The target was a bacterial laminin G domain-containing protein, modelled with the sequence: MVEDNSGKKVIAVDGRSWLRGQPSGSLAEKARSIYGARNEEFIDNVKAWAYFPYAVAKDVDDFHDGEIGVWFKIVAGQLDECAGILFNLKPNGDYLTVRFNGMEDNVVLWTFNKGVRKFVKRGSENVPLQKNTWHNLQISVHGTSLQAALDGKHLLDYTLGEPVSGKIGLWSKTDSVIYFNDFTVSR

The starting minibinder, of 64 residues, was: GSSFWFVYSSIRDLEKKDGKVYAKAKYYVYDYENTSAPVRVYDVTVIYDLNGNNLAREKEELPL

Computed backbone of the complex, before any changes:
Amino acid sequence: MVEDNSGKKVIAVDGRSWLRGQPSGSLAEKARSIYGARNEEFIDNVKAWAYFPYAVAKDVDDFHDGEIGVWFKIVAGQLDECAGILFNLKPNGDYLTVRFNGMEDNVVLWTFNKGVRKFVKRGSENVPLQKNTWHNLQISVHGTSLQAALDGKHLLDYTLGEPVSGKIGLWSKTDSVIYFNDFTVSR
Amino acid sequence: GSSFWFVYSSIRDLEKKDGKVYAKAKYYVYDYENTSAPVRVYDVTVIYDLNGNNLAREKEELPL
């Protein structure tokens, strides 16, 4: 837990350590040795070097239906400015995330299955947000129906292939520095 | 306010063996109320084929 500029205690996910720990030349050379010309595809597409830090709520063992909300502030990020809600986290590490990216100004639903990220759905429009200010991300799940809103604006509807279950939390990406506050869950 | 476990991971090495690629990673779990040391550490191996498709993931908890 850290304090923001107003002295309020917030949850910080600081990805700047990823910049210091991104793949070394020798790790990149190992990828080139193994995949040859396709080494860049391996790095980009299978996320061997990707960094997706997340936080898991201790108080929610199994979320099926209801609403999840959080306030987030984009503090920094050169590669990414990602703040997300993680849900459907299974014991094997599979999950879903709905995230905003301040570099792209969009809300996107992603799946993570066996560590592989796949695109599912983009929000209906881009919404540029002011940096270093608080914004709200909220999802609503009822059966297989998923909805997402940004600052109260409904941006995403999606019908999942099955109902959700499992743990929930917060999500970020690469060098993003995101402050989170007021994580809420209701039914 | 809610309380959280933080999870971080990093890939440390790649090894080609028997037609597969083994990506060695560590996962660190922190209690966000006290991030001075992890509460759990895992060795994680992510297994890929030679085309880069993810085949499997194995996880082993390490002693602190």

The site combined a target strand, Tyr54 to Ala57, which paired with the binder's first strand, and a helical surface bearing Leu27, Ile34, Phe42 and Trp49. All structures and binding outcomes described here were predicted computationally rather than measured. Each design was compared with the parent sequence, the best up to that point, and mutations were kept only where stated.

The first design, F4T, ranked lower than the start. Binder Phe4 had nestled among target Ile11, Ala55, Val56, Ala57, Leu170 and Phe183. The mutant could not be placed reliably, but a small, polar threonine would presumably fill this hydrophobic pocket poorly.

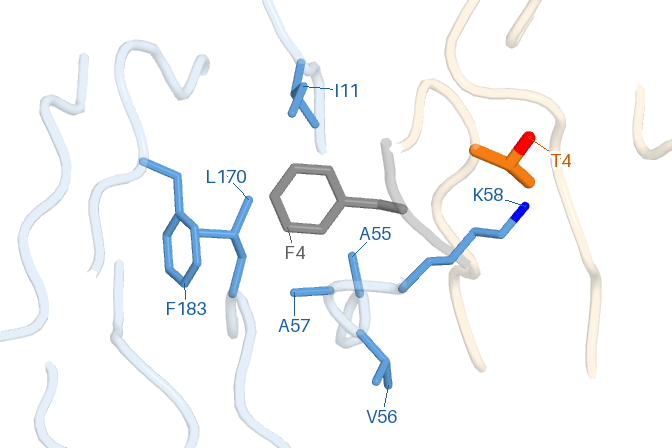
F4T is shown among target Ile11, Leu170 and Phe183, with the old side chain gray, the new one orange and target residues blue. Throughout, dashed lines are the polar contacts of just the one model drawn; the description keeps to bonds found in a majority of the models.

Together, V7M and D49E were predicted to be neutral. Binder Met7 kept valine's packing and backbone hydrogen bond with target Tyr54, consistent with strand pairing being a main-chain interaction. Binder Glu49 only grazed target Tyr35, losing a backbone hydrogen bond.

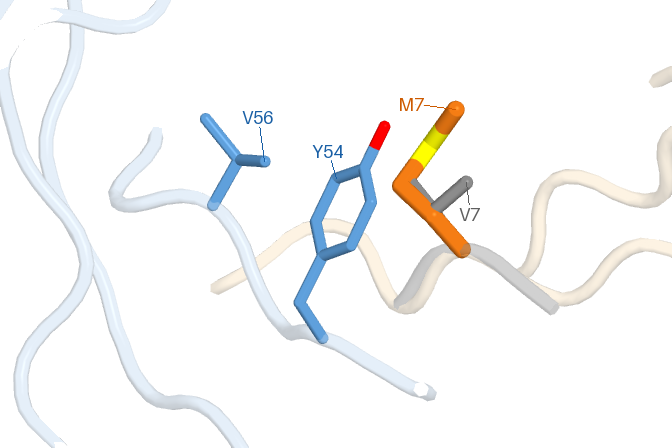
V7M is shown beside target Tyr54 and Val56.

The pair E33W and N54Y left the ranking essentially unchanged. Binder position 33 made no lasting target contact with either side chain, while position 54 exchanged packing against target Val116 for Lys114.

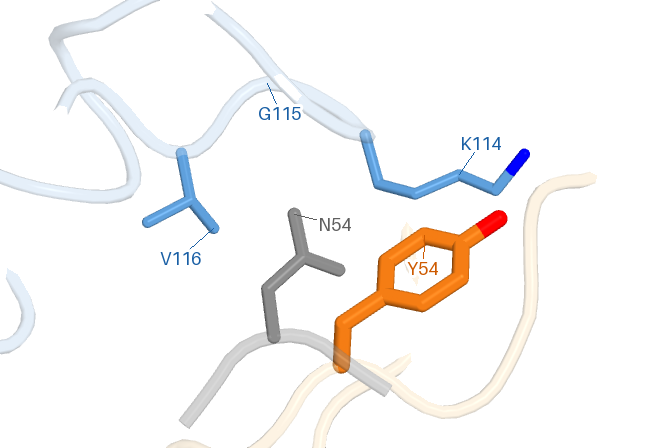
N54Y is shown with target Lys114, Gly115 and Val116.

F6L was computed to be favorable and entered the parent sequence. The binder's phenylalanine had rested against target Val13, whereas leucine only brushed target Tyr54 and Ala55. Elsewhere, binder Ser3 and Tyr48 gained hydrogen bonds to target Lys58 and Trp49, respectively. The benefit may therefore have been indirect, with leucine letting the rest of the interface settle.

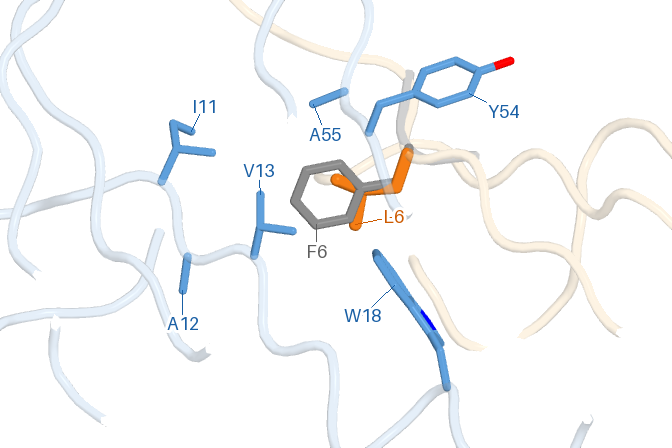
F6L is shown near target Val13, Tyr54 and Ala55.

S3R was predicted to be deleterious. Binder Arg3 preserved the backbone pairing with target Lys58 but lost serine's additional hydrogen bond and packing there. A long, positive side chain was probably a poor neighbor for lysine.

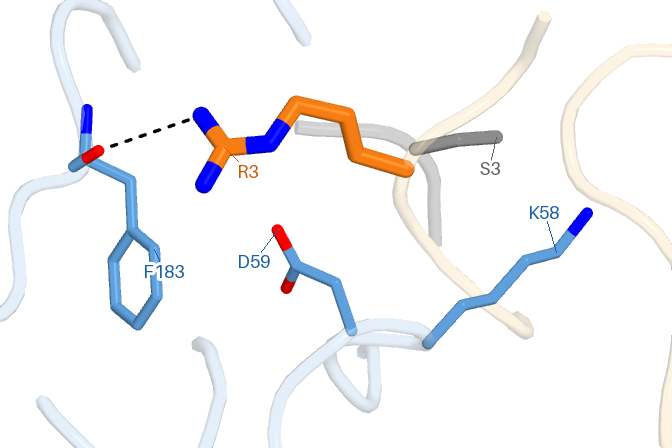
S3R is shown with target Lys58, Asp59 and Phe183.

A design carrying I11M and K59A ranked level with the parent sequence. Binder Met11 retained isoleucine's hydrophobic contacts with target Leu27, Val46 and Trp49, though not Ala50. Shortening binder Lys59 removed only a glancing contact with target Pro91.

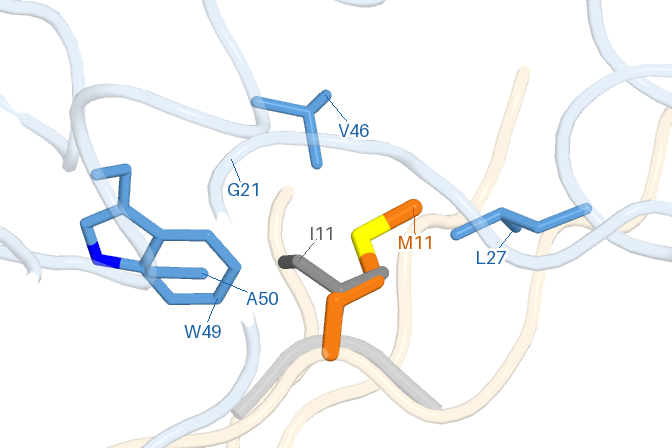
I11M is shown among target Leu27, Val46, Trp49 and Ala50.

Combining S3R with L14A was computed to be unfavorable. Binder Arg3 again kept only its backbone bond to target Lys58. Binder Leu14 had lain against target Leu27, Lys30, Ala31 and Phe42, a surface that alanine scarcely reached. Since S3R had ranked lower alone, the cost of L14A remained uncertain.

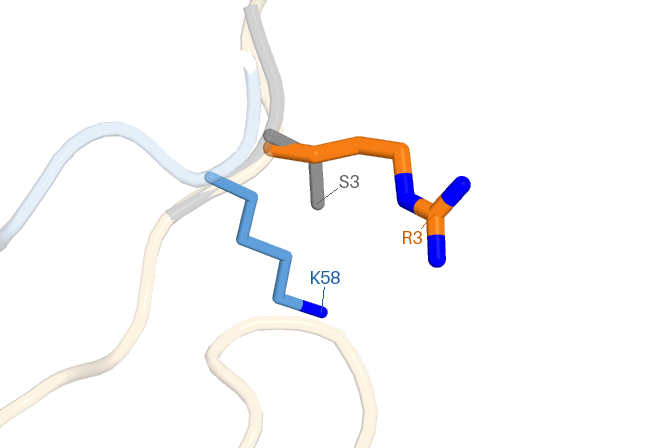
S3R is shown next to target Lys58.

With L6Q, the design ranked lower. Binder Gln6 stayed marginally in touch with target Tyr54 but left Ala55, and binder Ser3 lost its packing and additional hydrogen bond with target Lys58. The earlier gain from leucine thus seemed to involve its nonpolar character as well as removal of the ring.

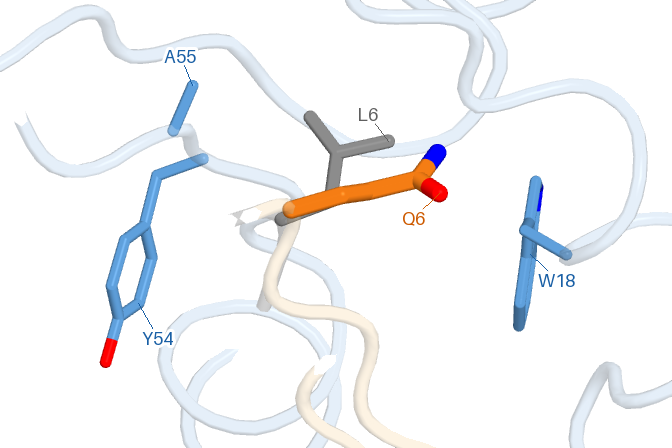
L6Q is shown near target Trp18, Tyr54 and Ala55.

V7L and I11W were jointly predicted to be deleterious. Binder Leu7 maintained the strand pairing and added contact with target Val56, while binder Trp11 kept target Val46, Trp49 and Ala50 but lost Leu27. Binder Ser3 also lost a hydrogen bond to target Lys58, and binder Ala25 parted from target Trp49. Added bulk may have disturbed the fit, although neither mutation was tested alone.

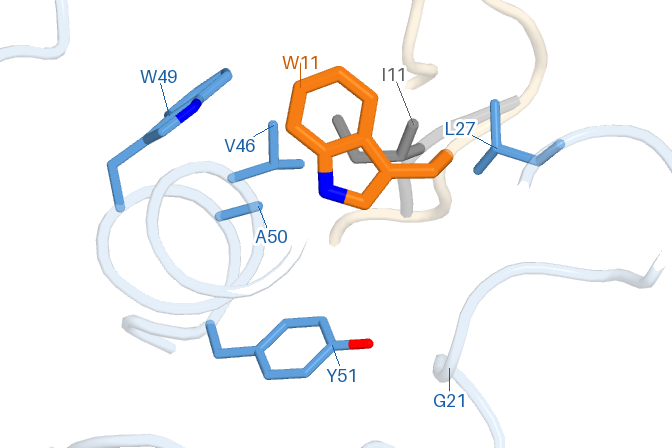
I11W is shown among target Leu27, Val46, Trp49 and Ala50.

Y48D was computed to be neutral. Binder Tyr48 had leaned on target Phe42 and hydrogen-bonded to Trp49, whereas aspartate made no persistent contact. The contacts did not explain why this loss was tolerated.

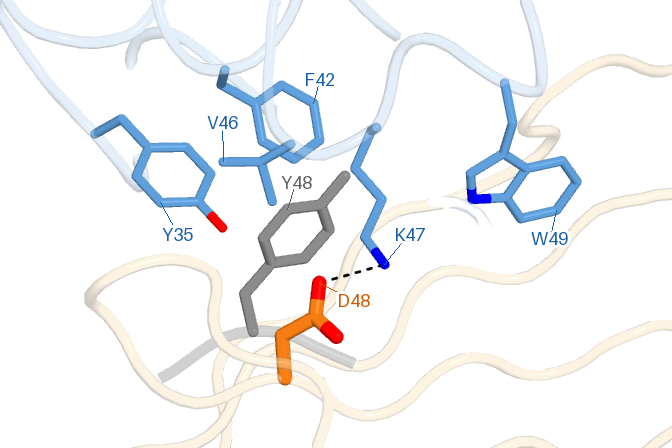
Y48D is shown with target Tyr35, Phe42 and Trp49.

The adjacent mutations I11D and R12V were predicted to be beneficial, and both were carried forward. Binder Asp11 gave up isoleucine's hydrophobic contacts and instead hydrogen-bonded to target Ser24 and Tyr51. Binder Val12, replacing an arginine with no stable contact, took over the packing against target Leu27, Val46 and Trp49, adding contact and a backbone hydrogen bond with Tyr51. The loop apparently profited from gaining polar partners while keeping the hydrophobic patch covered, an effect attributable only to the pair.

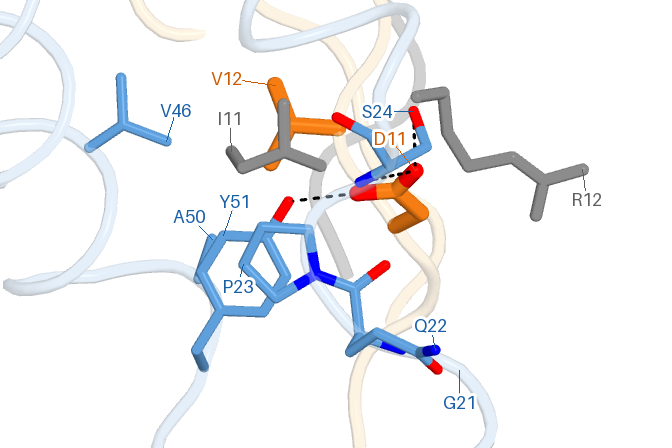
I11D and R12V are shown with target Ser24, Val46 and Tyr51.

The design with S9D and L14K ranked far lower, and no reliable binding mode emerged. Binder Ser9 had only skimmed target Ala50 and Tyr51, but binder Leu14 had sat among target Leu27, Lys30, Ala31 and Phe42. Burying a positive charge in that largely nonpolar patch, beside another lysine, was a plausible cause, though the new aspartate may have contributed.

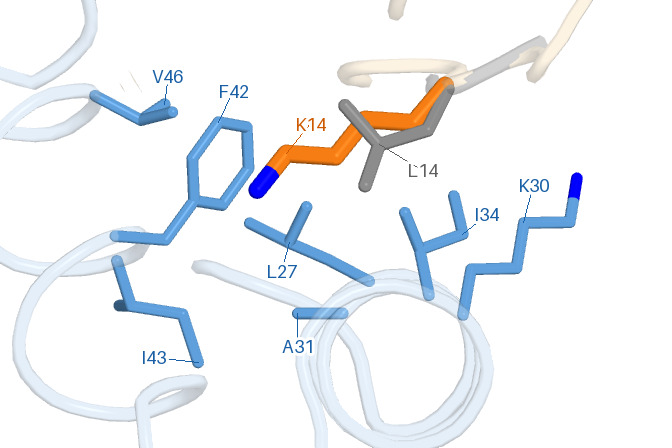
L14K, laid onto the pose of the parent sequence, is shown among target Leu27, Lys30, Ala31 and Phe42.

F4Y with L6M was computed to be unfavorable. Binder Tyr4 remained in the pocket but lost target Phe183, while binder Met6 contacted target Ala55 as leucine now did. The added hydroxyl may have suited the nonpolar pocket poorly, but its effect could not be separated from methionine's.

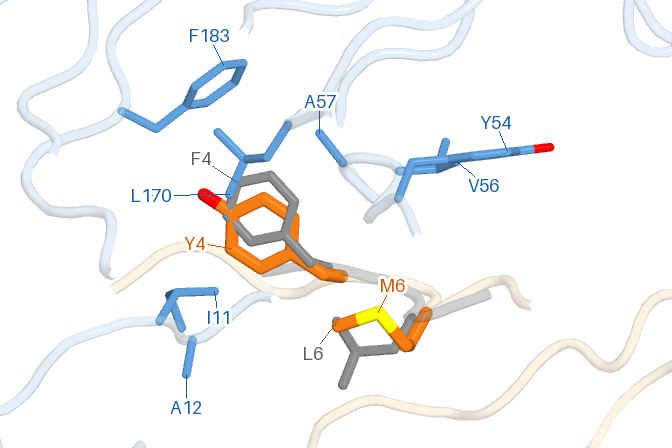
F4Y and L6M are shown with target Ile11, Tyr54, Leu170 and Phe183.

S2Y combined with N54Y ranked higher, giving a new parent sequence. Binder Ser2 had hardly reached target Asp59 and Phe183, whereas tyrosine spread across target Val60, Phe183, Thr184 and Val185. Binder Tyr54 lay against target Lys114 and Gly115, replacing a hydrogen bond to the Lys114 backbone and contact with Val116. Because N54Y had earlier appeared in a neutral pair, the broader packing of binder Tyr2 was the likelier source of the gain, though it was not isolated.

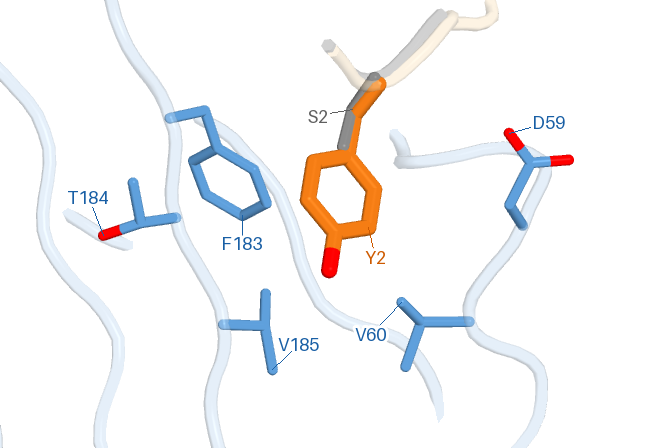
S2Y is shown beside target Val60, Phe183, Thr184 and Val185.

N51D was predicted to be neutral. Binder residue 51 hydrogen-bonded to target Arg38 through its backbone in both cases, and the added negative charge formed no salt bridge.

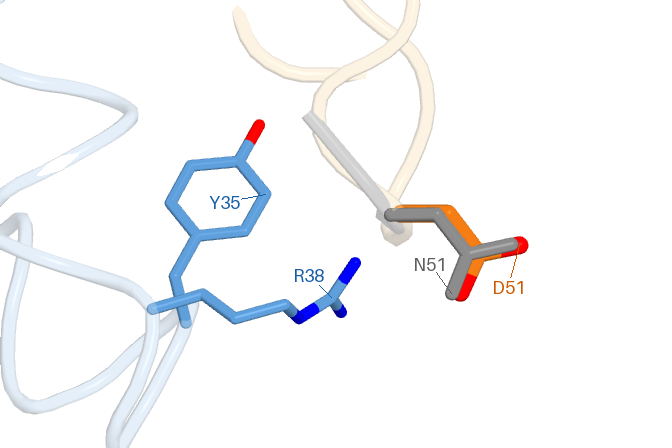
N51D is shown near target Tyr35 and Arg38.

The best design overall carried S2Y, F6L, I11D, R12V and N54Y, ranked far higher than the start and had a confidently predicted interface. Its sequence was: GYSFWLVYSSDVDLEKKDGKVYAKAKYYVYDYENTSAPVRVYDVTVIYDLNGNYLAREKEELPL

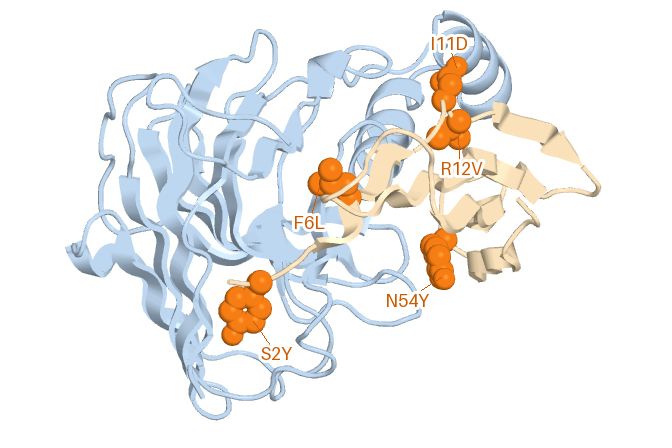
The final complex is shown with the target pale blue, the binder pale orange and the side chains that differ from the start as orange spheres.

Taken together, the predictions favored a binder whose residues 3, 5 and 7 paired through the backbone with target Lys58, Val56 and Tyr54. Along that stretch of the binder, they preferred phenylalanine in the hydrophobic pocket at position 4, serine at 3, leucine over phenylalanine or glutamine at 6, and probably an aromatic ring at 2. Toward the target's helices, they favored a hydrogen-bonding aspartate at binder position 11 together with a compact hydrophobic residue at 12, and apparently leucine at 14. Binder positions 33, 48, 49, 51 and 59 tolerated the mutations tried. The predictions argued against threonine at 4 and arginine at 3 and, less certainly because the mutations came in pairs, against tyrosine at 4, added bulk at 7 and 11 together, and alanine or lysine at 14.